Reshaping a nanobody against a bacterial ferredoxin domain

A glutamate on a helix of the target, a bacterial (2Fe-2S) ferredoxin domain-containing protein, hydrogen-bonds to the backbone of the starting nanobody's CDR2 loop. Around it lie leucines and long, charged side chains. All structures and outcomes here are computed predictions, and none has been measured.

Target sequence: MSAERLYYRCHVFCCTNQRVDGHRRGCCESRGANKLREYLKARSKSLKLKDIRINTSKCLDRCELGPTMVIYPEGVWYTYRTNEDVDEILERHILKGERVERLILHPDQNEPDEARINSTAGRAAE

Starting nanobody: EVKLVESGGGLVQPGGSLRLSCAASGSDSIIFYMGWYRQTPGKQRDLVADIFIFGTIKYGDSVKGRFTISRDNTKNTVYLQMNSLKPEDTAVYYCYGEVLGYGSYWGQGTQVTVSS

Predicted complex (target, then binder):
Amino acid sequence: MSAERLYYRCHVFCCTNQRVDGHRRGCCESRGANKLREYLKARSKSLKLKDIRINTSKCLDRCELGPTMVIYPEGVWYTYRTNEDVDEILERHILKGERVERLILHPDQNEPDEARINSTAGRAAE
Amino acid sequence: EVKLVESGGGLVQPGGSLRLSCAASGSDSIIFYMGWYRQTPGKQRDLVADIFIFGTIKYGDSVKGRFTISRDNTKNTVYLQMNSLKPEDTAVYYCYGEVLGYGSYWGQGTQVTVSS
Repeated sequence: MSAERLYYRCHVFCCTNQRVDGHRRGCCESRGANKLREYLKARSKSLKLKDIRINTSKCLDRCELGPTMVIYPEGVWYTYRTNEDVDEILERHILKGERVERLILHPDQNEPDEARINSTAGRAAE
Repeated sequence: EVKLVESGGGLVQPGGSLRLSCAASGSDSIIFYMGWYRQTPGKQRDLVADIFIFGTIKYGDSVKGRFTISRDNTKNTVYLQMNSLKPEDTAVYYCYGEVLGYGSYWGQGTQVTVSS
């Protein structure tokens, strides 16, 4: 990717849209989006990353799959549920330029793929 | 400039254990990715295990369950605990690191030989 013509190497838009309780589609905020976005921002700040930008957004029209983010310039969409998911996106996509396949959302997807999201959560674990 | 220094290689019998260490020195730079790769003569370097600064890990298929990678971010050191060693694990093991803002670095390699 030629970054010299872009403001940011990675520009992340995290949906933090909020809807009335009980709305049929739900919302990213009710699924914890803001807290996870704050975690991402804190982690990126601890690395002093200056060539990326992390913004909130209104609805990205993927409420049923939320929380969602999209990362430009590539236009890759992720769902994420835990700080560990956020760490993996930061480390593998933003820092190393790979993709986190278990968390990627595809354009024709209408609901979360629970098995895929939970596959391998491979961590310095236990 | 970052230097990666491996230690802990050697000769061990099948079924034995070794612990490799790789210490990074030479700057306050952030090493966001560290890992171990191995190479046998005539073959490419293969991933053994890697670990990111916040704890994401991946293992090569042939070592899952036998090898454990860990890192100490305060010492900029990565460790590879190798248990249940097999003759097939015989190789030169290289430490590898990626440094934020400075690119990638390889250690000089340490020989691991599993033989009776």

Residues are numbered sequentially along each chain, without an antibody scheme. The glutamate is target Glu91. Beside it, binder Phe54 rests among the target's helical residues Arg43, Leu47, Asp87 and Leu90. CDR1 meets target Leu47, Leu95 and Lys96, while CDR3 reaches Leu47, Leu49 and Lys96. This design is the running best until a mutant outperforms it.

The first mutant makes two CDR2 swaps, F52L and I57T. Phe52 lies against target Glu91, Arg92 and Lys96, and Ile57 against Arg123 and Ala124 in the target's tail. The mutant underperforms badly in silico. No reliable binding arrangement emerges, possibly because both swaps take away nonpolar surface.

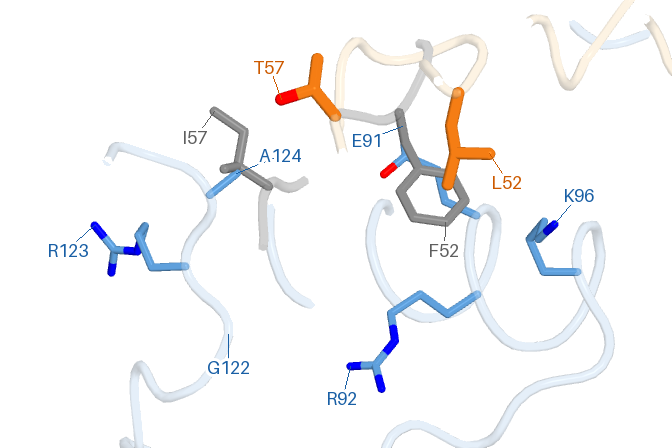
F52L and I57T near target Glu91, Arg92 and Arg123, with old side chains gray, new ones orange and target residues blue. Each close-up shows one of several predicted models, with close polar atoms joined by dashes; the text goes by what most predictions agree on, which may be fewer bonds.

Next, Y33F in CDR1 accompanies F54D in CDR2. Tyr33 touches target Lys96, while Phe54 spans the helical patch and hydrogen-bonds to Glu91 through its backbone. The modelled interface deteriorates sharply, leaving no dependable pose. An aspartate would cover the target's leucines poorly and bring negative charge near Asp87 and Glu91, though the lost tyrosine hydroxyl may matter too.

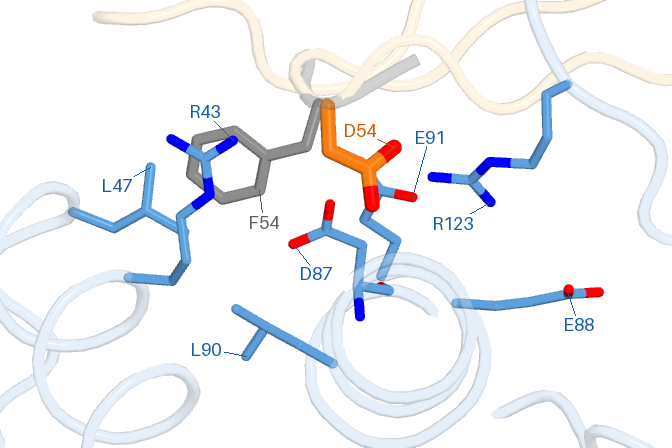
F54D, overlaid on the earlier pose, among target Arg43, Leu47, Asp87 and Glu91.

F52Y alters the ring beside target Glu91, Arg92 and Lys96, and L100N replaces a CDR3 leucine that contacts target Leu47 and Leu49. In silico, this pair falls far behind the start. The nanobody cannot be placed with confidence. Both swaps put polar groups on packing surfaces, where shedding water may cost more than it returns.

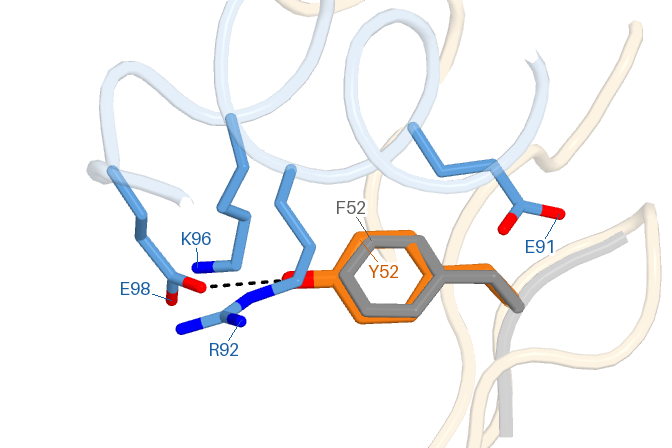
F52Y beside target Glu91, Arg92, Lys96 and Glu98.

Y33F returns with F52W, changing two residues that both lean on target Lys96. The mutant underperforms by a wide margin and yields no trustworthy complex. Tryptophan may be too bulky for the space by the helix, or Tyr33 may need its hydroxyl.

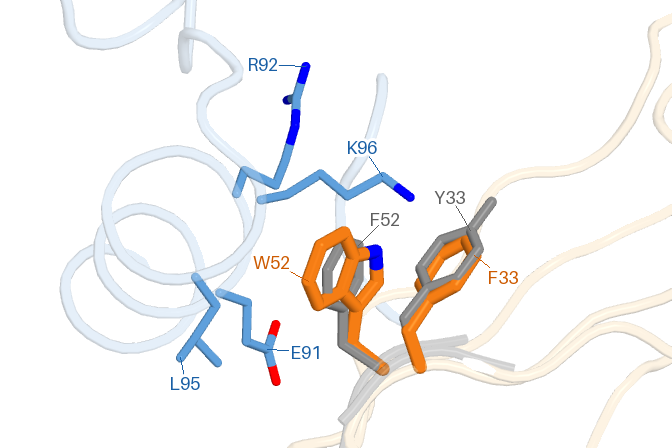
F52W and Y33F with target Glu91, Arg92, Leu95 and Lys96.

I57L and L100F exchange one nonpolar side chain for another, at the target's tail and at its Leu47 and Leu49 respectively. The modelled interface holds about level, and the start remains the running best. Leu57 keeps the tail contacts and adds a backbone hydrogen bond with target Gly122, while Phe100 meets target Arg9, Leu49, Asp51 and Leu95. Both positions seem to tolerate another hydrophobic shape, but extra contacts need not make a better design.

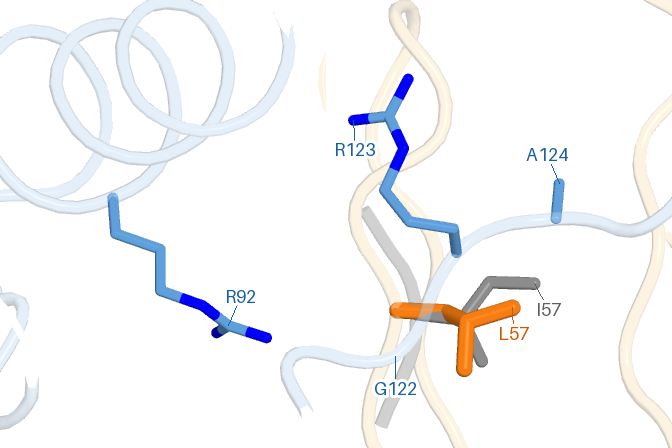
I57L beside target Arg92, Gly122, Arg123 and Ala124.

F52L is now paired with G103R. Phe52 contacts target Glu91, Arg92 and Lys96, whereas Gly103 in CDR3 has no consistent partner. This mutant outperforms the start in silico and becomes the running best, carrying both swaps forward. Leu52 keeps the same neighbours, and Arg103 makes no lasting contact. Elsewhere, the backbone of binder Ile53 gains a hydrogen bond to target Glu91, binder Lys58 a salt bridge with target Glu98, and binder Tyr102 a hydrogen bond to target Arg9. The smaller leucine may let CDR2 settle against the helix, but neither swap can be credited alone.

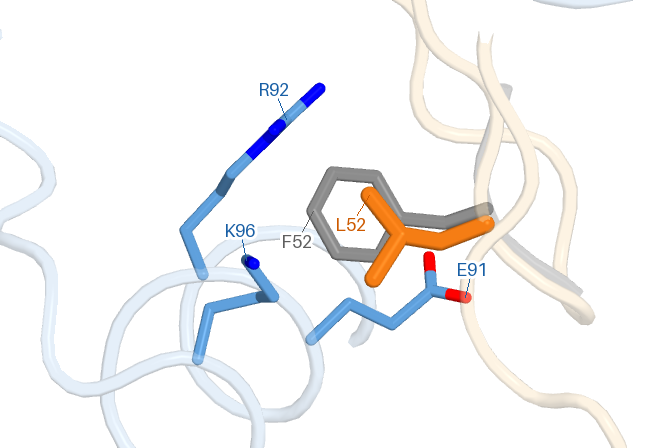
F52L against target Glu91, Arg92 and Lys96.

On this background, Y33L replaces the ring touching target Lys96, and F54H the ring on the helical patch. The modelled interface deteriorates severely, with no convincing pose. Histidine is smaller and more polar than phenylalanine and probably suits target Leu47 and Leu90 less well, while leucine offers the lysine no flat face.

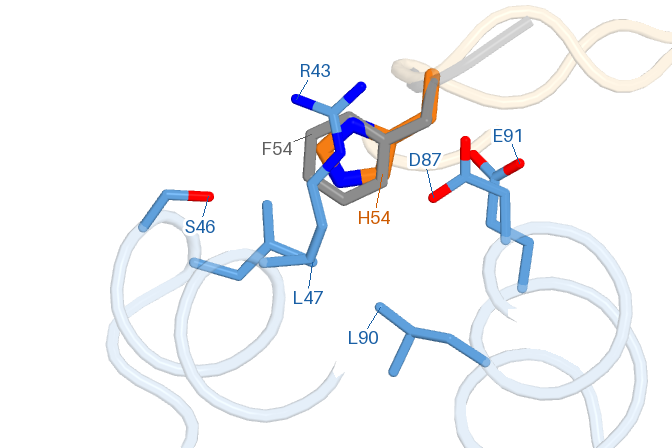
F54H, overlaid on the earlier pose, near target Arg43, Leu47, Leu90 and Glu91.

L52F restores the original ring by target Glu91, Arg92 and Lys96, while I57T changes a residue that now only grazes Arg92 and the tail. The mutant greatly underperforms the running best, and its placement is uncertain. Both mutants containing Thr57 have fared poorly so far, which casts suspicion on it, although the faint contacts of Ile57 do not explain so large a drop.

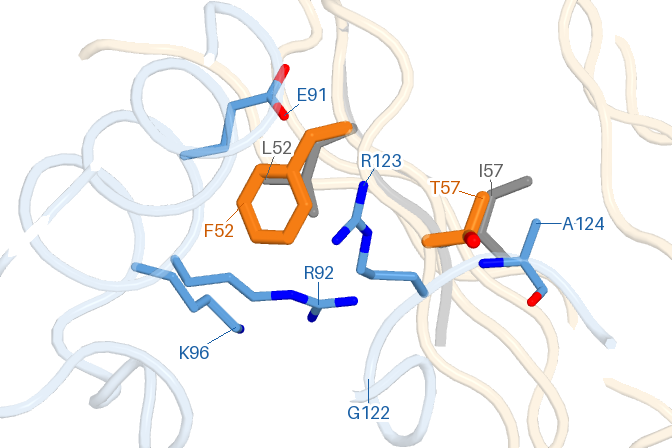
L52F and I57T with target Glu91, Arg92, Lys96 and Arg123.

E98M and V99T change neighbours in CDR3. The binder's own Glu98 rests against target Lys96 and forms a salt bridge with it, while Val99 has no regular target contact. The modelled interface improves, so both swaps join the running best. Met98 only brushes Lys96, and Thr99 finds no stable partner. Binder Tyr102 now lies against target Leu95 and hydrogen-bonds to its backbone, while binder Leu100 leaves target Leu47. A small rearrangement of CDR3 may more than repay the lost salt bridge, and either swap could be responsible.

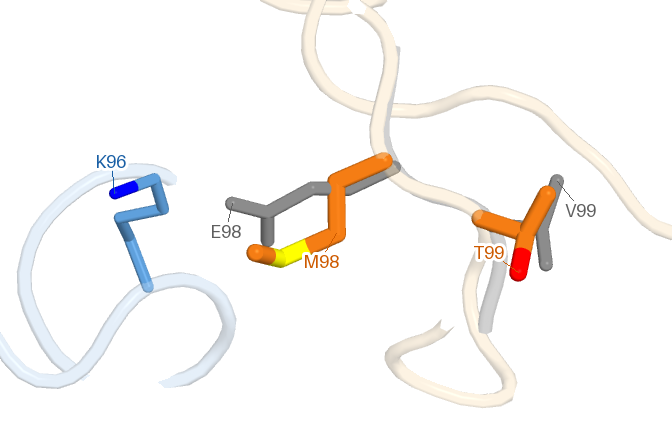
E98M and V99T with target Lys96.

Back in CDR2, L52M comes with G55P. Leu52 now touches target Glu91 and Arg92, and Gly55 skims Glu91 and Ala124. The mutant underperforms heavily in silico. The nanobody shifts, and neither new residue holds a contact. Binder Ile30, Thr56 and Leu100 lose target Leu47, Arg92 and Leu49 respectively. Proline restricts the backbone and lacks an amide hydrogen, so it plausibly distorts a turn that glycine allows.

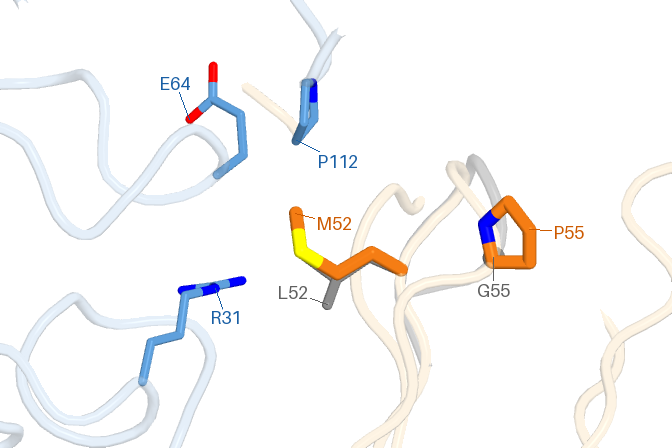
L52M and G55P, with the earlier binder overlaid on the mutant's pose and target Arg31, Glu64 and Pro112 drawn.

F32Q and Y33K replace adjacent CDR1 aromatics. Phe32 covers target Leu95 and Lys96, and Tyr33 shares that lysine. A steep deterioration follows, and the model settles on no clear complex. The likely costs are lost nonpolar cover and a new positive charge beside Lys96.

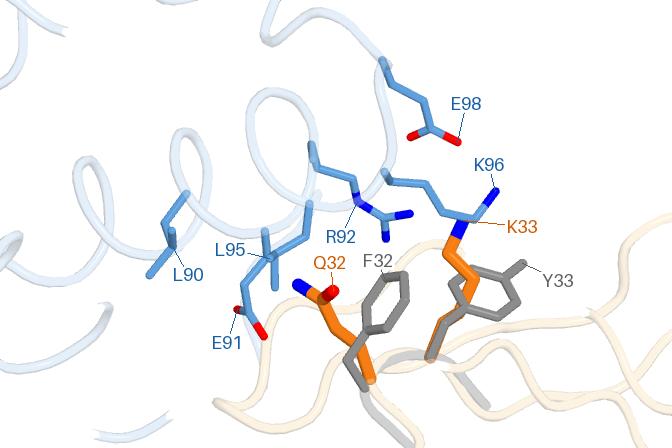
F32Q and Y33K, overlaid on the earlier pose, near target Leu95 and Lys96.

Another mutant joins Y33K to F54Q, altering the contacts with target Lys96 and the helical patch. It ranks far below the running best and lacks a credible pose. Glutamine could keep the backbone hydrogen bond to Glu91, but probably cannot replace a ring against the target's leucines. Charge repulsion from Lys33 may also contribute.

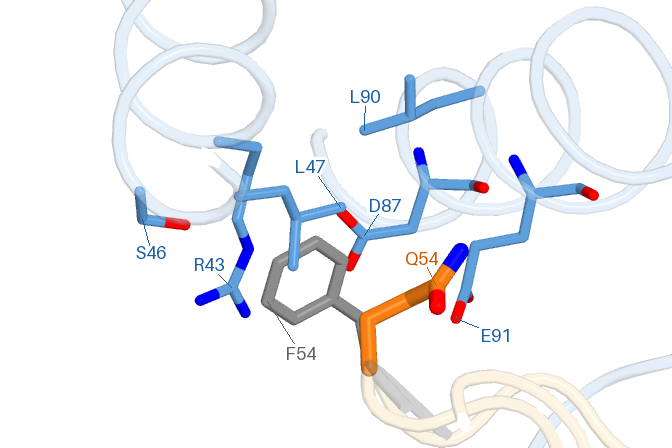
F54Q, overlaid on the earlier pose, among target Arg43, Leu47, Leu90 and Glu91.

I30L reshapes the CDR1 side chain on target Leu47, and L52R replaces the leucine against Glu91 and Arg92. The modelled interface deteriorates greatly, and no contacts can be read reliably. Arginine might seem a natural partner for Glu91, but target Arg92 and Lys96 are close by and could repel it. The effect of Leu30 cannot be separated out.

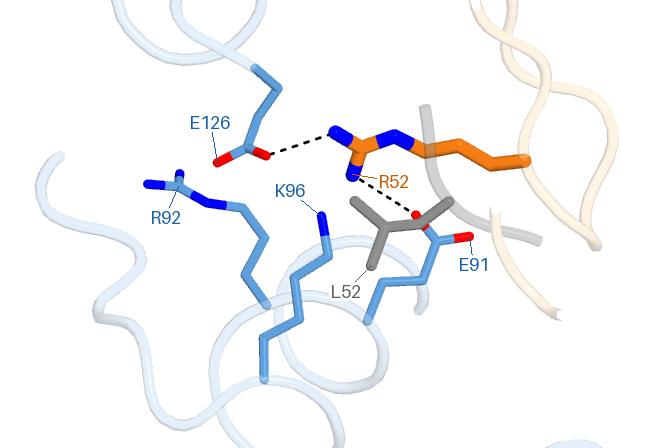
L52R with target Glu91, Arg92, Lys96 and Glu126.

F32Y adds a hydroxyl to the ring over target Leu95 and Lys96. Its companion, D50Q, changes a CDR2 aspartate that forms a salt bridge with target Arg92 in the running best. Together they underperform severely, with no well-defined pose. Neutral glutamine cannot balance the arginine's charge, and the hydroxyl may fit poorly by Leu95.

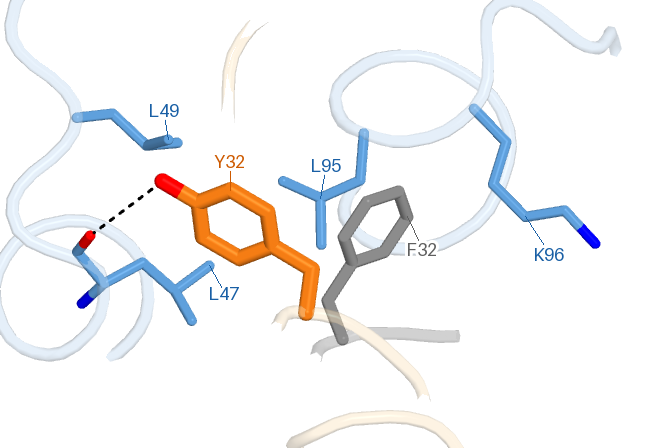
F32Y near target Leu47, Leu49, Leu95 and Lys96.

L52F and I57T are tried again, now with Met98 and Thr99 in the binder. Leu52 contacts target Glu91 and Arg92, and Ile57 contacts Ala124. This time the mutant roughly ties in silico, and the running best is kept. Phe52 also reaches target Lys96, and Thr57 hydrogen-bonds to the backbone of target Arg123. Binder Tyr59 gains a backbone hydrogen bond with target Gly122 and rests on Arg123, while binder Leu100 loses target Leu49. The same pair was very costly earlier, so its effect appears to depend on the CDR3 sequence.

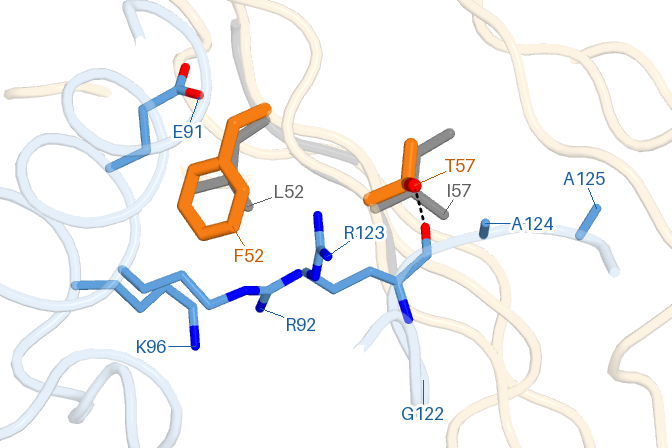
I57T and L52F with target Glu91, Arg92, Lys96, Gly122 and Arg123.

L52G removes the side chain against target Glu91 and Arg92. Alongside it, K58W replaces a CDR2 lysine that pairs with target Glu98 and also lies against the like-charged Arg92. The modelled interface deteriorates drastically, leaving the pose unresolved. Any relief from repulsion is probably outweighed by the lost salt bridge, the tryptophan's bulk or a gap at position 52.

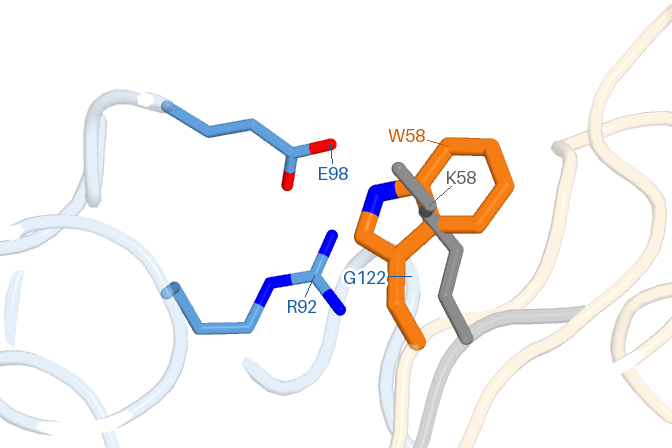
K58W near target Arg92, Glu98 and Gly122.

L52V shortens the residue beside target Glu91 and Arg92, and I57N puts an amide where isoleucine touches Ala124. In silico the mutant underperforms by a long way, and no secure placement is found. Valine branches close to the backbone and may not reach the helix, while asparagine may suit the tail poorly.

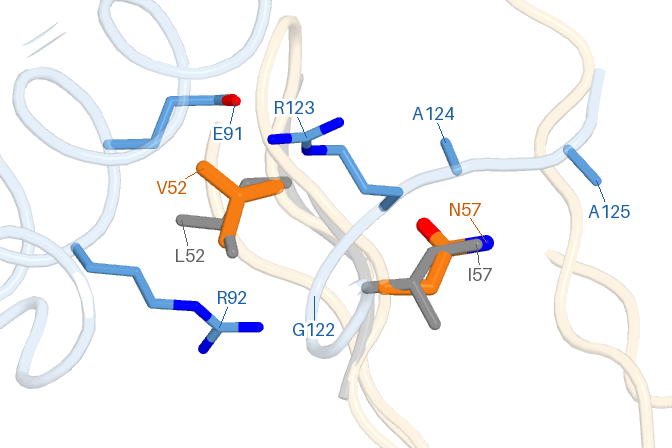
L52V and I57N, overlaid on the earlier pose, with target Glu91, Arg92 and Ala124.

L52V is also combined with F54Y, changing the contact with target Glu91 and Arg92 and the ring on the helical patch. Again the deterioration is large, with no reliable complex. The hydroxyl may crowd the patch around target Asp87 and Leu90, but Val52, shared with the previous mutant, could account for the drop itself.

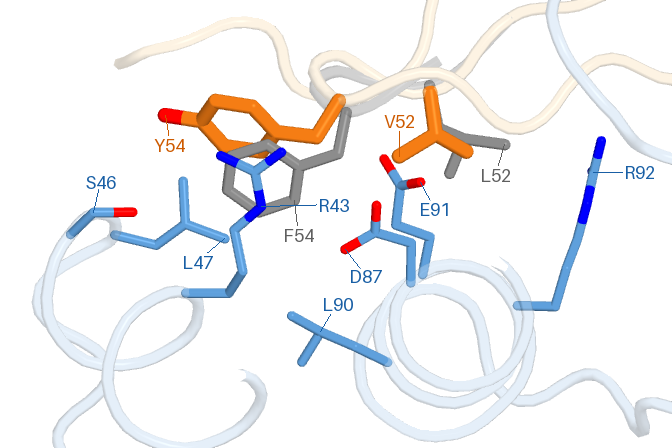
F54Y and L52V, overlaid on the earlier pose, among target Leu47, Asp87, Leu90, Glu91 and Arg92.

The best design overall carries F52L, E98M, V99T and G103R. It far outperforms the start in silico, and its interface is predicted with moderate confidence.

Final nanobody: EVKLVESGGGLVQPGGSLRLSCAASGSDSIIFYMGWYRQTPGKQRDLVADILIFGTIKYGDSVKGRFTISRDNTKNTVYLQMNSLKPEDTAVYYCYGMTLGYRSYWGQGTQVTVSS

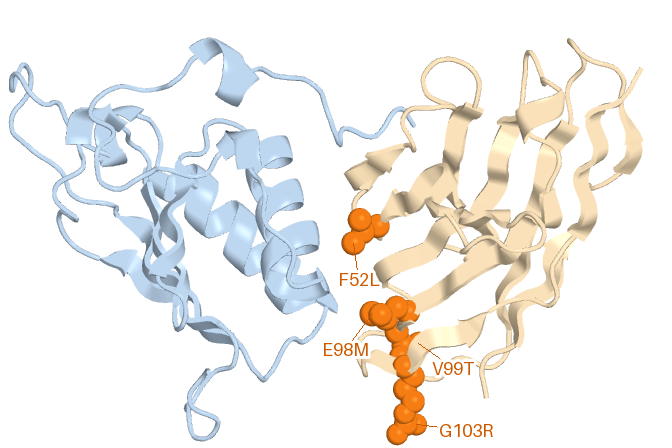
The final complex, with the target pale blue, the binder pale orange and side chains that differ from the start as orange spheres.

The predictions favor a binder whose CDR2 carries the interface, with Ile53, Phe54 and Thr56 hydrogen-bonding to target Glu91. They favor phenylalanine at position 54 to cover target Leu47 and Leu90, a flexible glycine at 55, and a nonpolar residue at 52, either leucine or, in some backgrounds, phenylalanine. Binder Asp50 and Lys58 supply opposite charges for target Arg92 and Glu98.

Around that core, the favored design keeps aromatic Phe32 and Tyr33 against target Lys96, nonpolar Ile30 and Leu100 on target Leu47 and Leu49, and Tyr102 on target Leu95. A salt bridge to Lys96 appears dispensable, and position 57 accepts leucine or threonine in some settings.

The predictions argue against polar or charged replacements at 54, loss of the CDR1 rings, proline at 55, new positive charge beside target Arg92 and Lys96, and very small or very bulky residues at 52. Because every mutant carries two swaps, these preferences are inferred from pairs, and each is worth retesting when the rest of the binder changes.